# A nanobody against a poly(3-hydroxyalkanoate) depolymerase

One leucine stood out on the target, a poly(3-hydroxyalkanoate) depolymerase from Actinomycetes: it lay on a strand with its backbone open to hydrogen bonding. Beside that strand ran a helix rich in acidic residues. All structures and binding changes described here were predicted by computation, and none was observed experimentally.

Target sequence: MTVGGRTLRVAVRPGTDDEVPPLLLMNGIGASLEVLQPLVDALDPRRTAIRFDVPGVGGSPRPVVPYVLSTLTPVVAGLLDRLGHTGQVDVLGLSWGGGLAQQFAVQHRRRCRRLVLAATGTGTLMVPAHPQVLARMLTPRRHRDPEYAREIAGLIYGGTMRTDPERAATALHTHTRVGPRRGYYYQLAASTGWSSLPFLRLIRQPTLVIAGDDDPIIPVVNARLMARLIPRAQLHVYRGGHIALITESDELAPVIDGFLDD

Starting nanobody: EVQLVESGGGLVQPGGSLRLSCAASGYTVSDWTNGWYRQAPGKGREFVAAIYRRGRTAYADSVKGRFTISRDNSKNTVYLQMNSLRAEDTAVYYCAAISFGEESRLYWGQGTQVTVSS

The two are predicted to dock like this:
């Protein structure tokens, strides 16, 4: 699908009820849309679920020029238009996708009904991860090498990945498409220098902030801060790490569905 | 203090029925999301059913058509009616609640054993 001169791979799980708003899912850094499949499977089947690969990730062609979050959100809005979703949608952003979701919510205010911010922070101005964790996030190696993903899973994902790291390798590598290496760096560049901290109070939509208490990439204090500053926020803190939304989808999906049903 | 107390588990033959009850205290069942999960030996905890604040229900595919979740607001109790029970339904069943407000939390009951055996 081509929107605003950018070609994006899209996956739509049709909902069984047209009156339920569709859910747009925005993925973590370097992850193809298949990584979200366990969550989509666990979510309410009445709800249409929309996933896409960010330019240069998964099955989406690499961009000719770099993008920033504010220039990507109009492409996402155009994607929704081309799918026939010209009104409001619900938006869920995971990790890097949480930054895109925050930007989308403020920039396309009338297109976003409810916002879910999962395992994410405020960008450059957030409370940072430990340097060891940050160093491993500088390259896409964990998305390209299952054995490496297993080796570092406990360090960077926390939670049950400390005792069962094979789940991280499975989550990142089962049925996934590996995109060009350059796409990962476009995502890093897009989030460098970006922060939602100055505009959190302008996010007016009802918002669920959902975060793990053992997330080495996004310290939980960031979720507490977002929940305090976003006017209509709820905070849900679970016991677990960064990728629990994928690895523990069955426990967490009802939290999301309950919030979206309001 | 939020408490969830399950009852109604037991041993039942295949094809039989059981009704689980979850007596809730510390909150009103219609104000929160309530649900049932189960855990078979050696397996992870599995979603079974939920009833949301506005009354909509959801079920795992494995139990759809056989199980019914309901609530009685006057008794502050959540129920799981389990019909046409099978051996694979054998598990510890947990009542769960998800609070709403500025901070959402997930609460668990102690669990009740359901065994389906000839």
């Amino acid at each position: 699908m081509t929107v605003g001169g950018r070609t994006l791979r899209v996956a739509v799980r049709p909902g069984t009820d047209d009156e339920v708003p569709p859910l747009l899912l925005m993925n973590g850094i370097g992850a193809s849309l298949e990584v979200l499949q366990p969550l989509v499977d666990a979510l309410d089947p009445r709800r249409t679920a929309i996933r896409f690969d960010v330019p240069g990730v998964g099955g989406s062609p690499r961009p000719v020029v770099p993008y920033v979050l504010s220039t990507l959100t109009p492409v996402v809005a155009g994607l929704l238009d081309r799918l026939g979703h010209t009104g409001q949608v619900d938006v869920l952003g995971l990790s890097w996708g949480g930054g895109l979701a925050q930007q989308f919510a403020v920039q396309h205010r009338r297109r976003c009904r409810r916002l879910v911010l999962a395992a994410t922070g405020t960008g450059t101005l957030m409370v940072p991860a430990h340097p060891q964790v940050l160093a491993r996030m500088l390259t896409p190696r964990r998305h390209r090498d299952p054995e490496y993903a297993r080796e570092i899973a406990g360090l960077i994902y926390g939670g049950t990945m400390r005792t069962d790291p094979e789940r991280a390798a499975t989550a990142l590598h089962t049925h996934t498409r590996v995109g060009p290496r350059r796409g990962y760096y476009y995502q890093l560049a897009a989030s460098t220098g970006w922060s939602s901290l100055p505009f959190l109070r302008l996010i007016r939509q009802p918002t669920l902030v959902i975060a793990g208490d053992d997330d080495p990439i996004i310290p939980v204090v960031n979720a507490r801060l977002m929940a305090r500053l976003i006017p209509r926020a709820q905070l849900h803190v679970y016991r677990g790490g960064h990728i629990a939304l994928i690895t523990e989808s069955d426990e967490l999906a009802p939290v999301i569905d309950g919030f979206l049903d309001d | 203090e939020v408490q969830l107390v399950e009852s109604g588990g037991g041993l039942v033959q295949p094809g039989g029925s059981l009704r689980l009850s979850c007596a809730a205290s510390g909150y009103t069942v219609s104000d929160w999301t309530n649900g049932w999960y189960r855990q078979a030996p050696g397996k992870g905890r599995e979603f079974v059913a939920a009833i949301y604040r506005r009354g909509r229900t959801a079920y795992a595919d494995s139990v759809k058509g056989r199980f019914t979740i309901s609530r009685d607001n006057s008794k502050n109790t959540v129920y799981l009616q389990m019909n046409s029970l099978r051996a694979e339904d054998t598990a510890v069943y947990y009542c769960a609640a998800i609070s709403f407000g500025e901070e959402s939390r997930l609460y668990w009951g102690q669990g009740t054993q359901v065994t389906v055996s000839s």

Both chains are numbered sequentially, without an antibody numbering scheme. The binder's CDR3 paired with that leucine, Leu235, through the backbones of Glu102 and Ser104. Its Phe47, Tyr52 and Ile98 covered the target helix from Pro254 to Gly258, while its Arg45, Arg53 and Arg56 formed salt bridges with acidic target residues. This design served as the first lead.

## Trial 1: Threonine in place of Asp31

The binder's Asp31, in CDR1, had no steady contact with the target. With threonine there, the binder was predicted to hold on more loosely than the starting design. It could not be placed with confidence, which the contacts did not explain, and aspartate stayed.

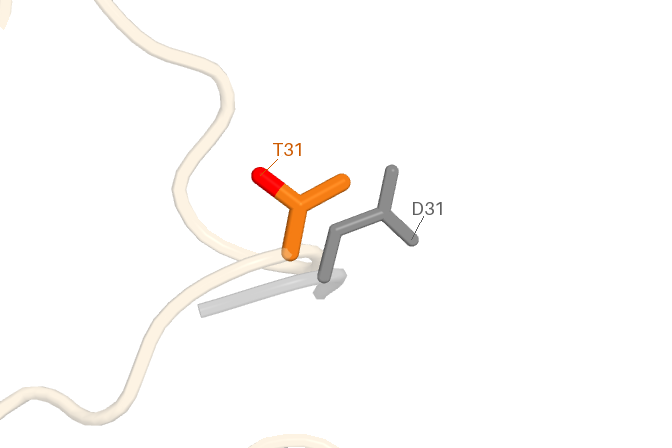
Threonine in place of Asp31, with the old side chain gray and the new one orange; target residues, blue in these close-ups, are too distant to appear here. In every panel, a dashed line is a polar contact in that particular model; some don't hold up in repeat predictions, and the text doesn't count them.

## Trial 2: Asparagine in place of Phe100, methionine in place of Glu102

In CDR3, Phe100 rested against the target's Gln234, and Glu102 made a backbone hydrogen bond to Leu235. Predicted affinity rose sharply, and the pair became part of the current lead.

Asn100 only grazed the target's Gln234 and Asp262, Met102 kept the backbone bond, and the binder's Gly101 gained a backbone hydrogen bond to Gln234. Less bulk at 100 may have let the loop settle, or losing a charge at 102 may have helped; the two effects were not separated.

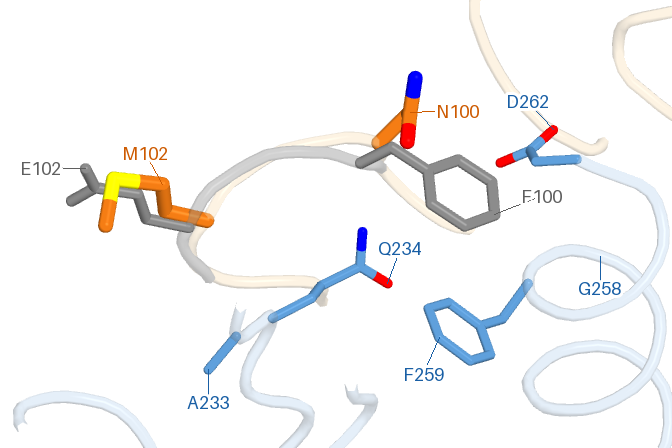
Asparagine in place of Phe100 and methionine in place of Glu102, with target Ala233, Gln234, Gly258, Phe259 and Asp262.

## Trial 3: Tyrosine in place of Gly101

The backbone of the binder's Gly101 was now hydrogen-bonded to the target's Gln234. Tyrosine was expected to weaken binding greatly and was not kept. No reliable binding mode emerged. Glycine permits backbone angles and close approaches that other residues cannot easily manage, and the loop may have needed either.

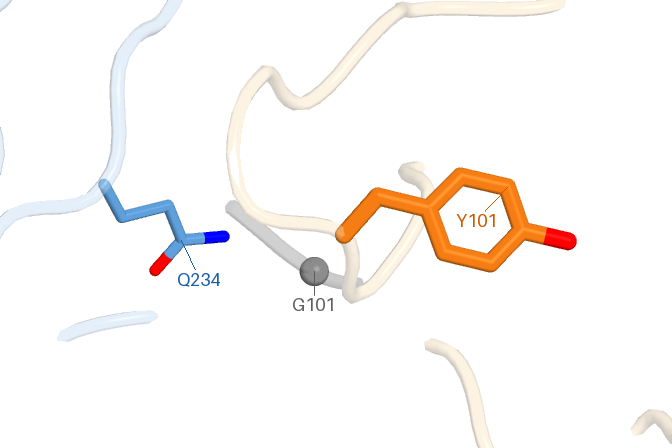
Tyrosine in place of Gly101, beside target Gln234.

## Trial 4: Tyrosine in place of Asn100, isoleucine in place of Arg105

Both CDR3 residues made only glancing contacts, Asn100 with the target's Gln234 and Asp262, and Arg105 with His236. All told, the variant was predicted to bind more weakly than the current lead, which stood.

Tyr100 lay against the target's Gly258 and Ile105 still skimmed His236, but Gly101 lost its bond to Gln234. A ring at 100 may have displaced the loop, although losing the arginine could equally have been responsible.

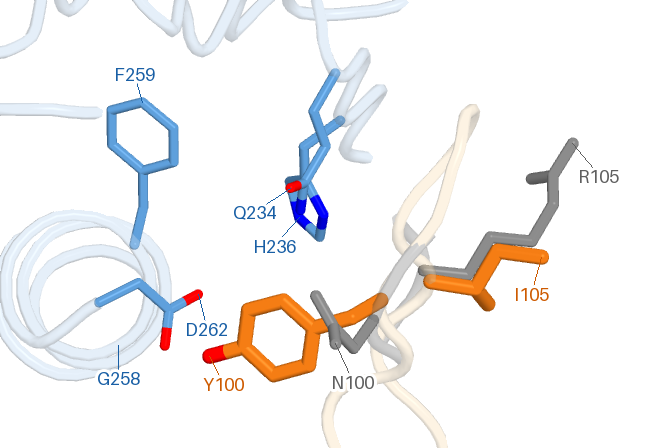
Tyrosine in place of Asn100 and isoleucine in place of Arg105, with target Gln234, His236, Gly258, Phe259 and Asp262.

## Trial 5: Lysines in place of Arg53 and Asn100

Arg53 of CDR2 formed a salt bridge with the target's Asp262, which Asn100 also brushed. The double mutation greatly reduced modelled affinity and was dropped.

Lys53 preserved the bridge, while Lys100 found no steady partner. The binder's Glu103 gained packing against Leu235, but Gly101 and Ser104 both lost contacts with the target's Gln234. That suggested a shifted CDR3, without establishing which lysine did the damage.

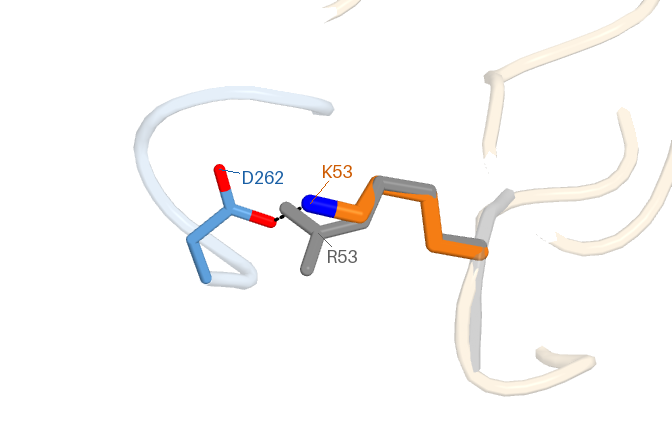
Lysine in place of Arg53, beside target Asp262.

## Trial 6: Serine in place of Tyr52, aspartate in place of Met102

The binder's Tyr52 covered Asp257 and Gly258 on the target helix, and Met102 paired with the backbone of Leu235. The variant was predicted to hold on far more loosely than the current lead and was set aside.

Its position on the target was uncertain. A helical glycine leaves a flat patch that a ring can cover and serine cannot. Aspartate also returned a negative charge to 102, so either mutation could have contributed.

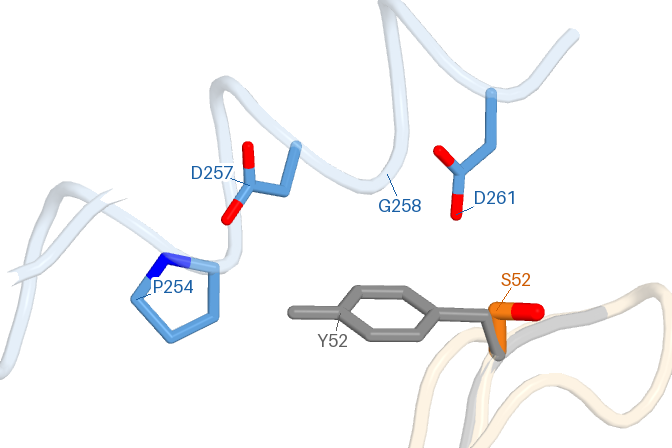
Serine in place of Tyr52, laid onto the lead's pose, with target Pro254, Asp257, Gly258 and Asp261.

## Trial 7: Arginine in place of Tyr52, leucine in place of Arg54

Alongside Tyr52 in CDR2, Arg54 lightly touched the target's Asp261 and Asp262. Computed affinity fell steeply, and neither mutation was kept.

The model found no convincing complex. Arginine might seem to suit the target's Asp257, but this pair removed both the ring over Gly258 and an existing positive charge near the acidic end of the helix.

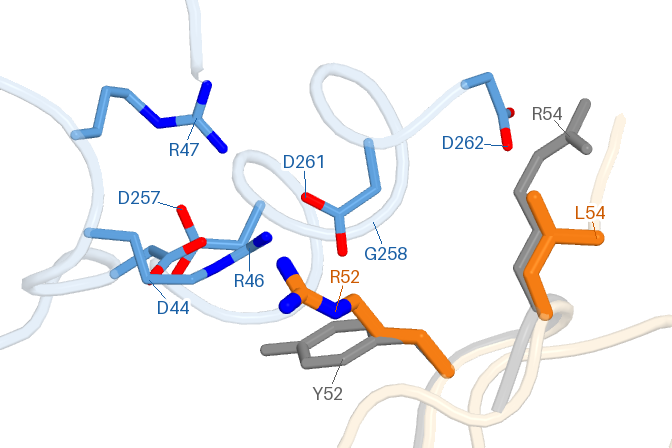
Arginine in place of Tyr52 and leucine in place of Arg54, laid onto the lead's pose, with target residues including Asp257, Gly258, Asp261 and Asp262.

## Trial 8: Proline in place of Met102, lysine in place of Glu103

The binder's Met102 supplied a backbone bond to Leu235, and Glu103 sat at the fringe of the target's Arg224 and Leu235. These mutations were expected to weaken binding severely, so the lead was unchanged.

No dependable pose resulted. Proline lacks an amide hydrogen and constrains the backbone, which could have disrupted strand pairing, while lysine brought a like charge toward Arg224.

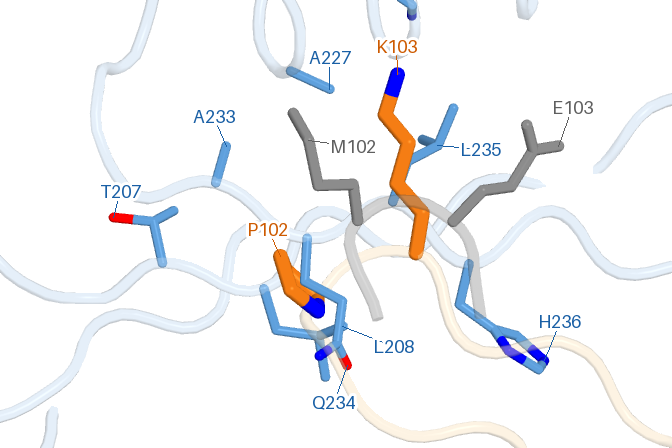
Proline in place of Met102 and lysine in place of Glu103, laid onto the lead's pose, with target residues including Arg224, Ala227, Gln234 and Leu235.

## Trial 9: Phenylalanine in place of Met102

The binder's Met102 engaged the target through its backbone bond to Leu235. Overall, the phenylalanine variant was predicted to bind more strongly, and it became the current lead.

Phe102 kept that bond and settled onto the target's Ala227 and Ala233, whose short side chains probably left a shallow nonpolar seat for the ring. The binder's Glu103 gained packing against Leu235. Gly101 lost its bond to Gln234, and Ser104 its packing on Gln234 and His236, so those contacts were apparently dispensable here.

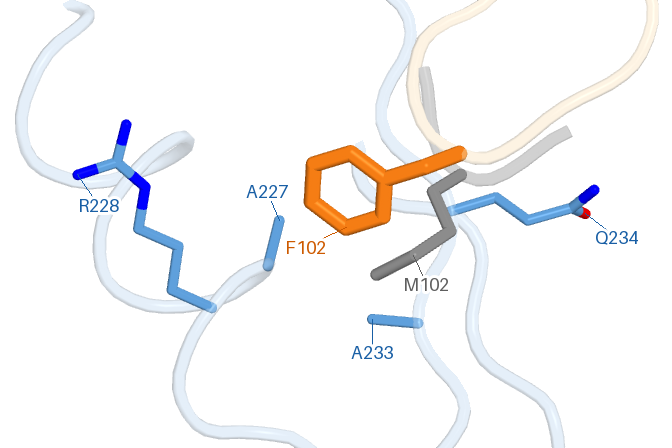
Phenylalanine in place of Met102, with target Ala227, Arg228, Ala233 and Gln234.

## Trial 10: Leucine in place of Phe102, serine in place of Leu106

In CDR3, Phe102 covered the two target alanines, and Leu106 grazed the target's His236 and Glu251. The mutations lowered predicted affinity and were not carried forward.

Leu102 retained the backbone bond but not the alanine packing, and Ser106 just reached the target's His236 and Val255. Hydrophobicity alone may not have sufficed at 102, though the serine could have shared the blame.

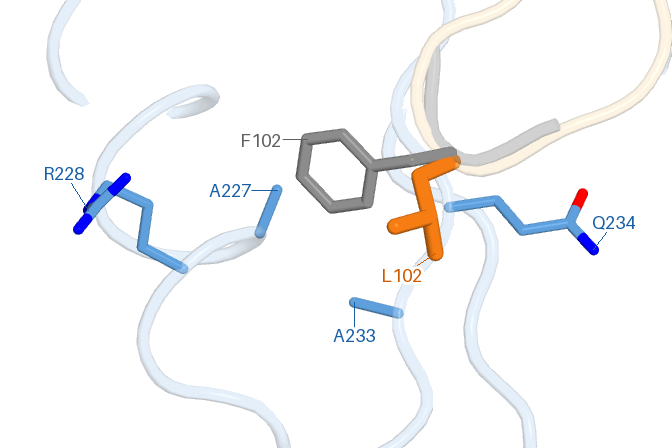
Leucine in place of Phe102, with target Ala227, Arg228, Ala233 and Gln234.

## Trial 11: Glutamine in place of Phe102, tyrosine in place of Glu103

Next to Phe102 on its alanine patch, the lead's Glu103 formed a salt bridge with the target's Arg224 and leaned on Leu235. In the model, the variant held on more loosely than the current lead, which was retained.

Gln102 kept the backbone bond, Tyr103 still lay against Leu235, and the binder's Ser104 regained packing on His236. Losing both the alanine contacts and the salt bridge probably outweighed that gain.

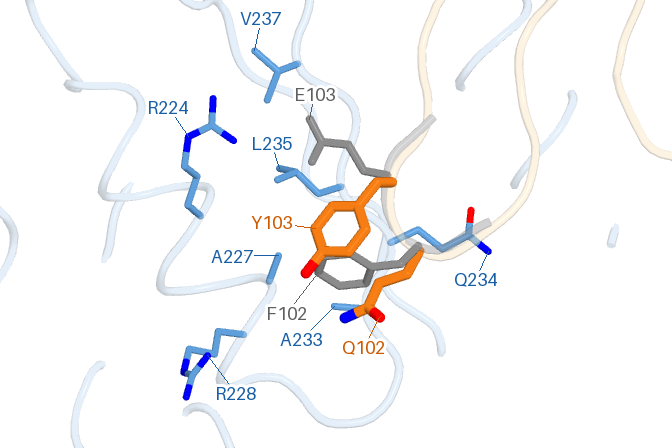
Glutamine in place of Phe102 and tyrosine in place of Glu103, with target residues including Arg224, Ala227, Ala233 and Leu235.

## Trial 12: Methionine in place of Ile98, tyrosine in place of Glu103

The binder's Ile98 nestled against the target's Pro254 and Val255, while Glu103 bridged to Arg224. Predicted affinity dropped sharply, and the pair was discarded.

The binder could no longer be placed reliably. Tyr103 had allowed a defined complex in the previous trial, so suspicion fell on methionine, which may have fitted the helix less well than a compact, branched side chain. It was not tested alone.

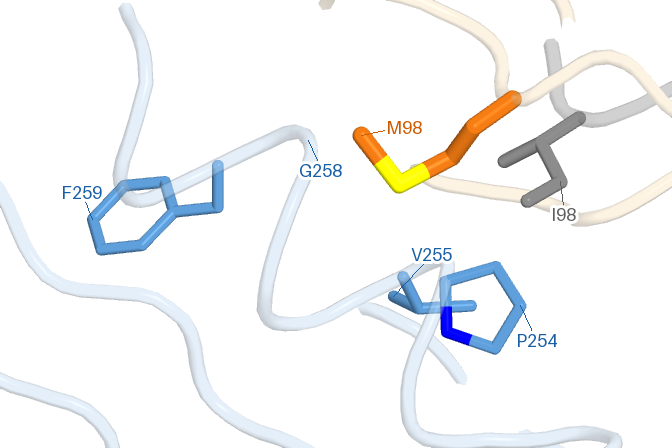
Methionine in place of Ile98, with target Pro254, Val255, Gly258 and Phe259.

## Trial 13: Glutamate in place of Phe102, proline in place of Glu103

These CDR3 positions held the alanine packing, a backbone bond to Leu235 and the bridge to the target's Arg224. The mutations were expected to weaken binding greatly and were left behind.

The resulting pose was uncertain. Glutamate at 102 had been compatible with the starting complex, so proline may have distorted the paired segment, on top of the loss of the ring and the bridging carboxylate.

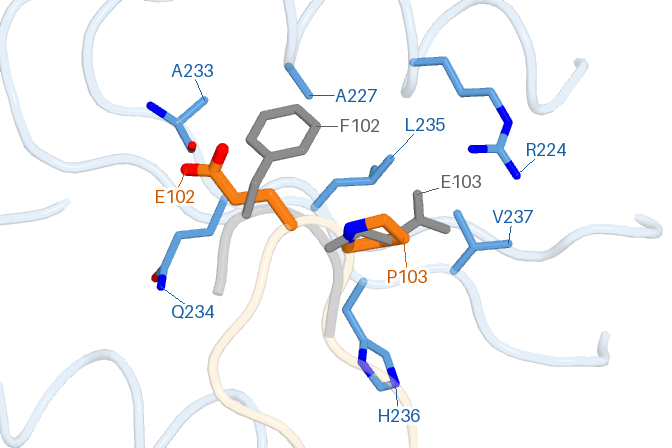
Glutamate in place of Phe102 and proline in place of Glu103, laid onto the lead's pose, with target residues including Arg224, Ala227, Ala233 and Leu235.

## Trial 14: Lysine in place of Phe102, arginine in place of Leu106

The binder's Phe102 lay on Ala227 and Ala233, with Leu106 at the edge of the target's His236 and Glu251. On balance, the variant was predicted to bind about as well as the current lead and did not replace it.

Lys102 kept the pairing with Leu235 and hydrogen-bonded to the backbone of Ala227. Arg106 lay along Glu251 and bonded to its backbone, and Ser104 packed against His236. However, the binder's Tyr37 lost its bond to the target's Asp250, and Glu103 and Trp108 lost packing on Leu235 and Glu251, respectively. Gains and losses appeared to cancel.

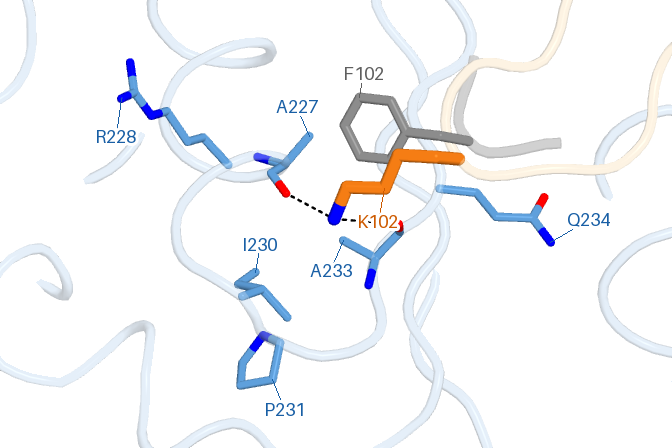
Lysine in place of Phe102, with target residues including Ala227, Arg228, Ile230 and Ala233.

## Trial 15: Tryptophan in place of Tyr52, valine in place of Leu106

The binder's Tyr52 sat over the target's Asp257 and Gly258, while Leu106 remained peripheral. The double mutation greatly reduced computed affinity and was not adopted.

No trustworthy complex formed in the model. Tryptophan preserved aromatic character but may have been too large for this close approach to the helix; an effect of valine could not be excluded.

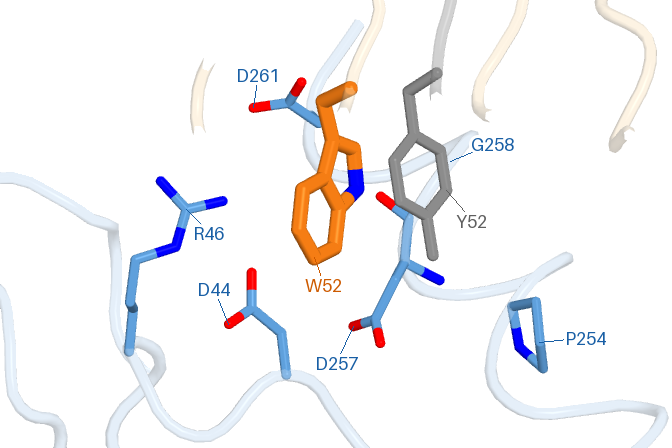
Tryptophan in place of Tyr52, with target residues including Pro254, Asp257, Gly258 and Asp261.

## Trial 16: Glutamine in place of Arg105

The binder's Arg105 only brushed the target's His236. With glutamine, the binder was predicted to hold on far more loosely than the current lead, so arginine stayed.

Gln105 made the same faint contact. Elsewhere, the binder's Arg56 packed against Asp261 and approached the like-charged target Arg47. These changes did not clearly explain so large a loss. Arg105 may have shaped the loop or complemented the site's overall negative charge.

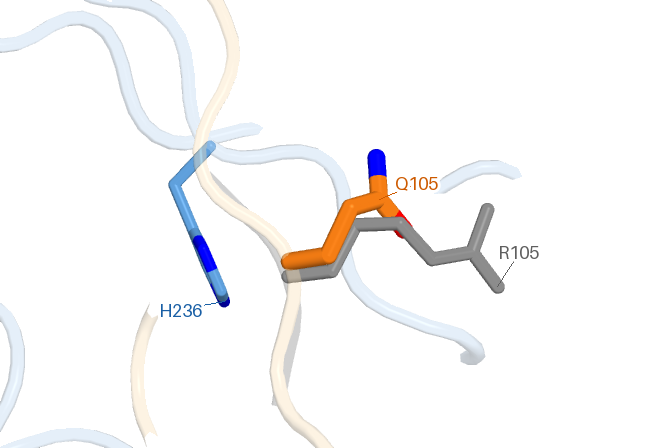
Glutamine in place of Arg105, beside target His236.

## The resulting design

The best design came from trial 9, with asparagine in place of Phe100 and phenylalanine in place of Glu102. It was predicted to bind far more strongly than the starting nanobody, with a confidently modelled interface.

Final sequence: EVQLVESGGGLVQPGGSLRLSCAASGYTVSDWTNGWYRQAPGKGREFVAAIYRRGRTAYADSVKGRFTISRDNSKNTVYLQMNSLRAEDTAVYYCAAISNGFESRLYWGQGTQVTVSS

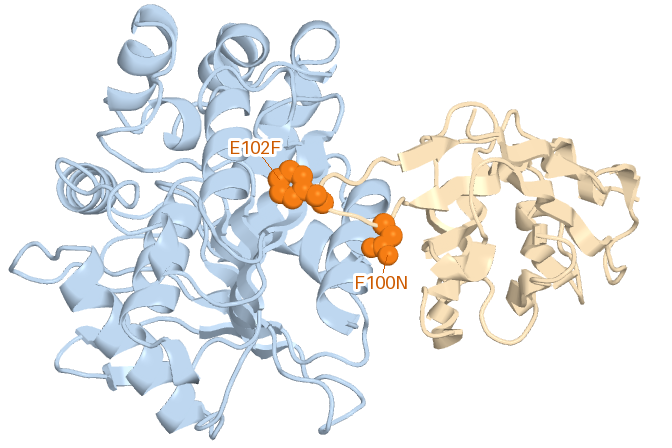
The whole final complex, with the target pale blue, the binder pale orange and the side chains that differ from the start as orange spheres.

## What this target wants from a binder

Along the strand, the predictions favored backbone pairing of binder positions 102 and 104 with the target's Leu235, supported by Ser104 bonding to His236. Phenylalanine at 102 covered Ala227 and Ala233, although lysine there matched it when accompanied by Arg106. The favored loop also had a small polar asparagine at 100, glycine at 101 and glutamate at 103 facing the target's Arg224.

Along the helix, they favored a branched Ile98 on the target's Pro254 and Val255, and Tyr52 over Asp257 and Gly258. Framework aromatics Tyr37, Phe47 and Trp108, which were never varied, covered the target's Asp250, Glu251 and Pro254. The binder's Arg53 supplied positive charge to the target's Asp262, and Arg56 to Asp44 and Asp261.

The predictions argued against bulk at 101 and, less conclusively because those mutations came in pairs, against proline at 102 or 103 and replacements for Tyr52 or Ile98. They also favored keeping the binder's Asp31 and Arg105: touching the target little or not at all did not make a residue safe to change.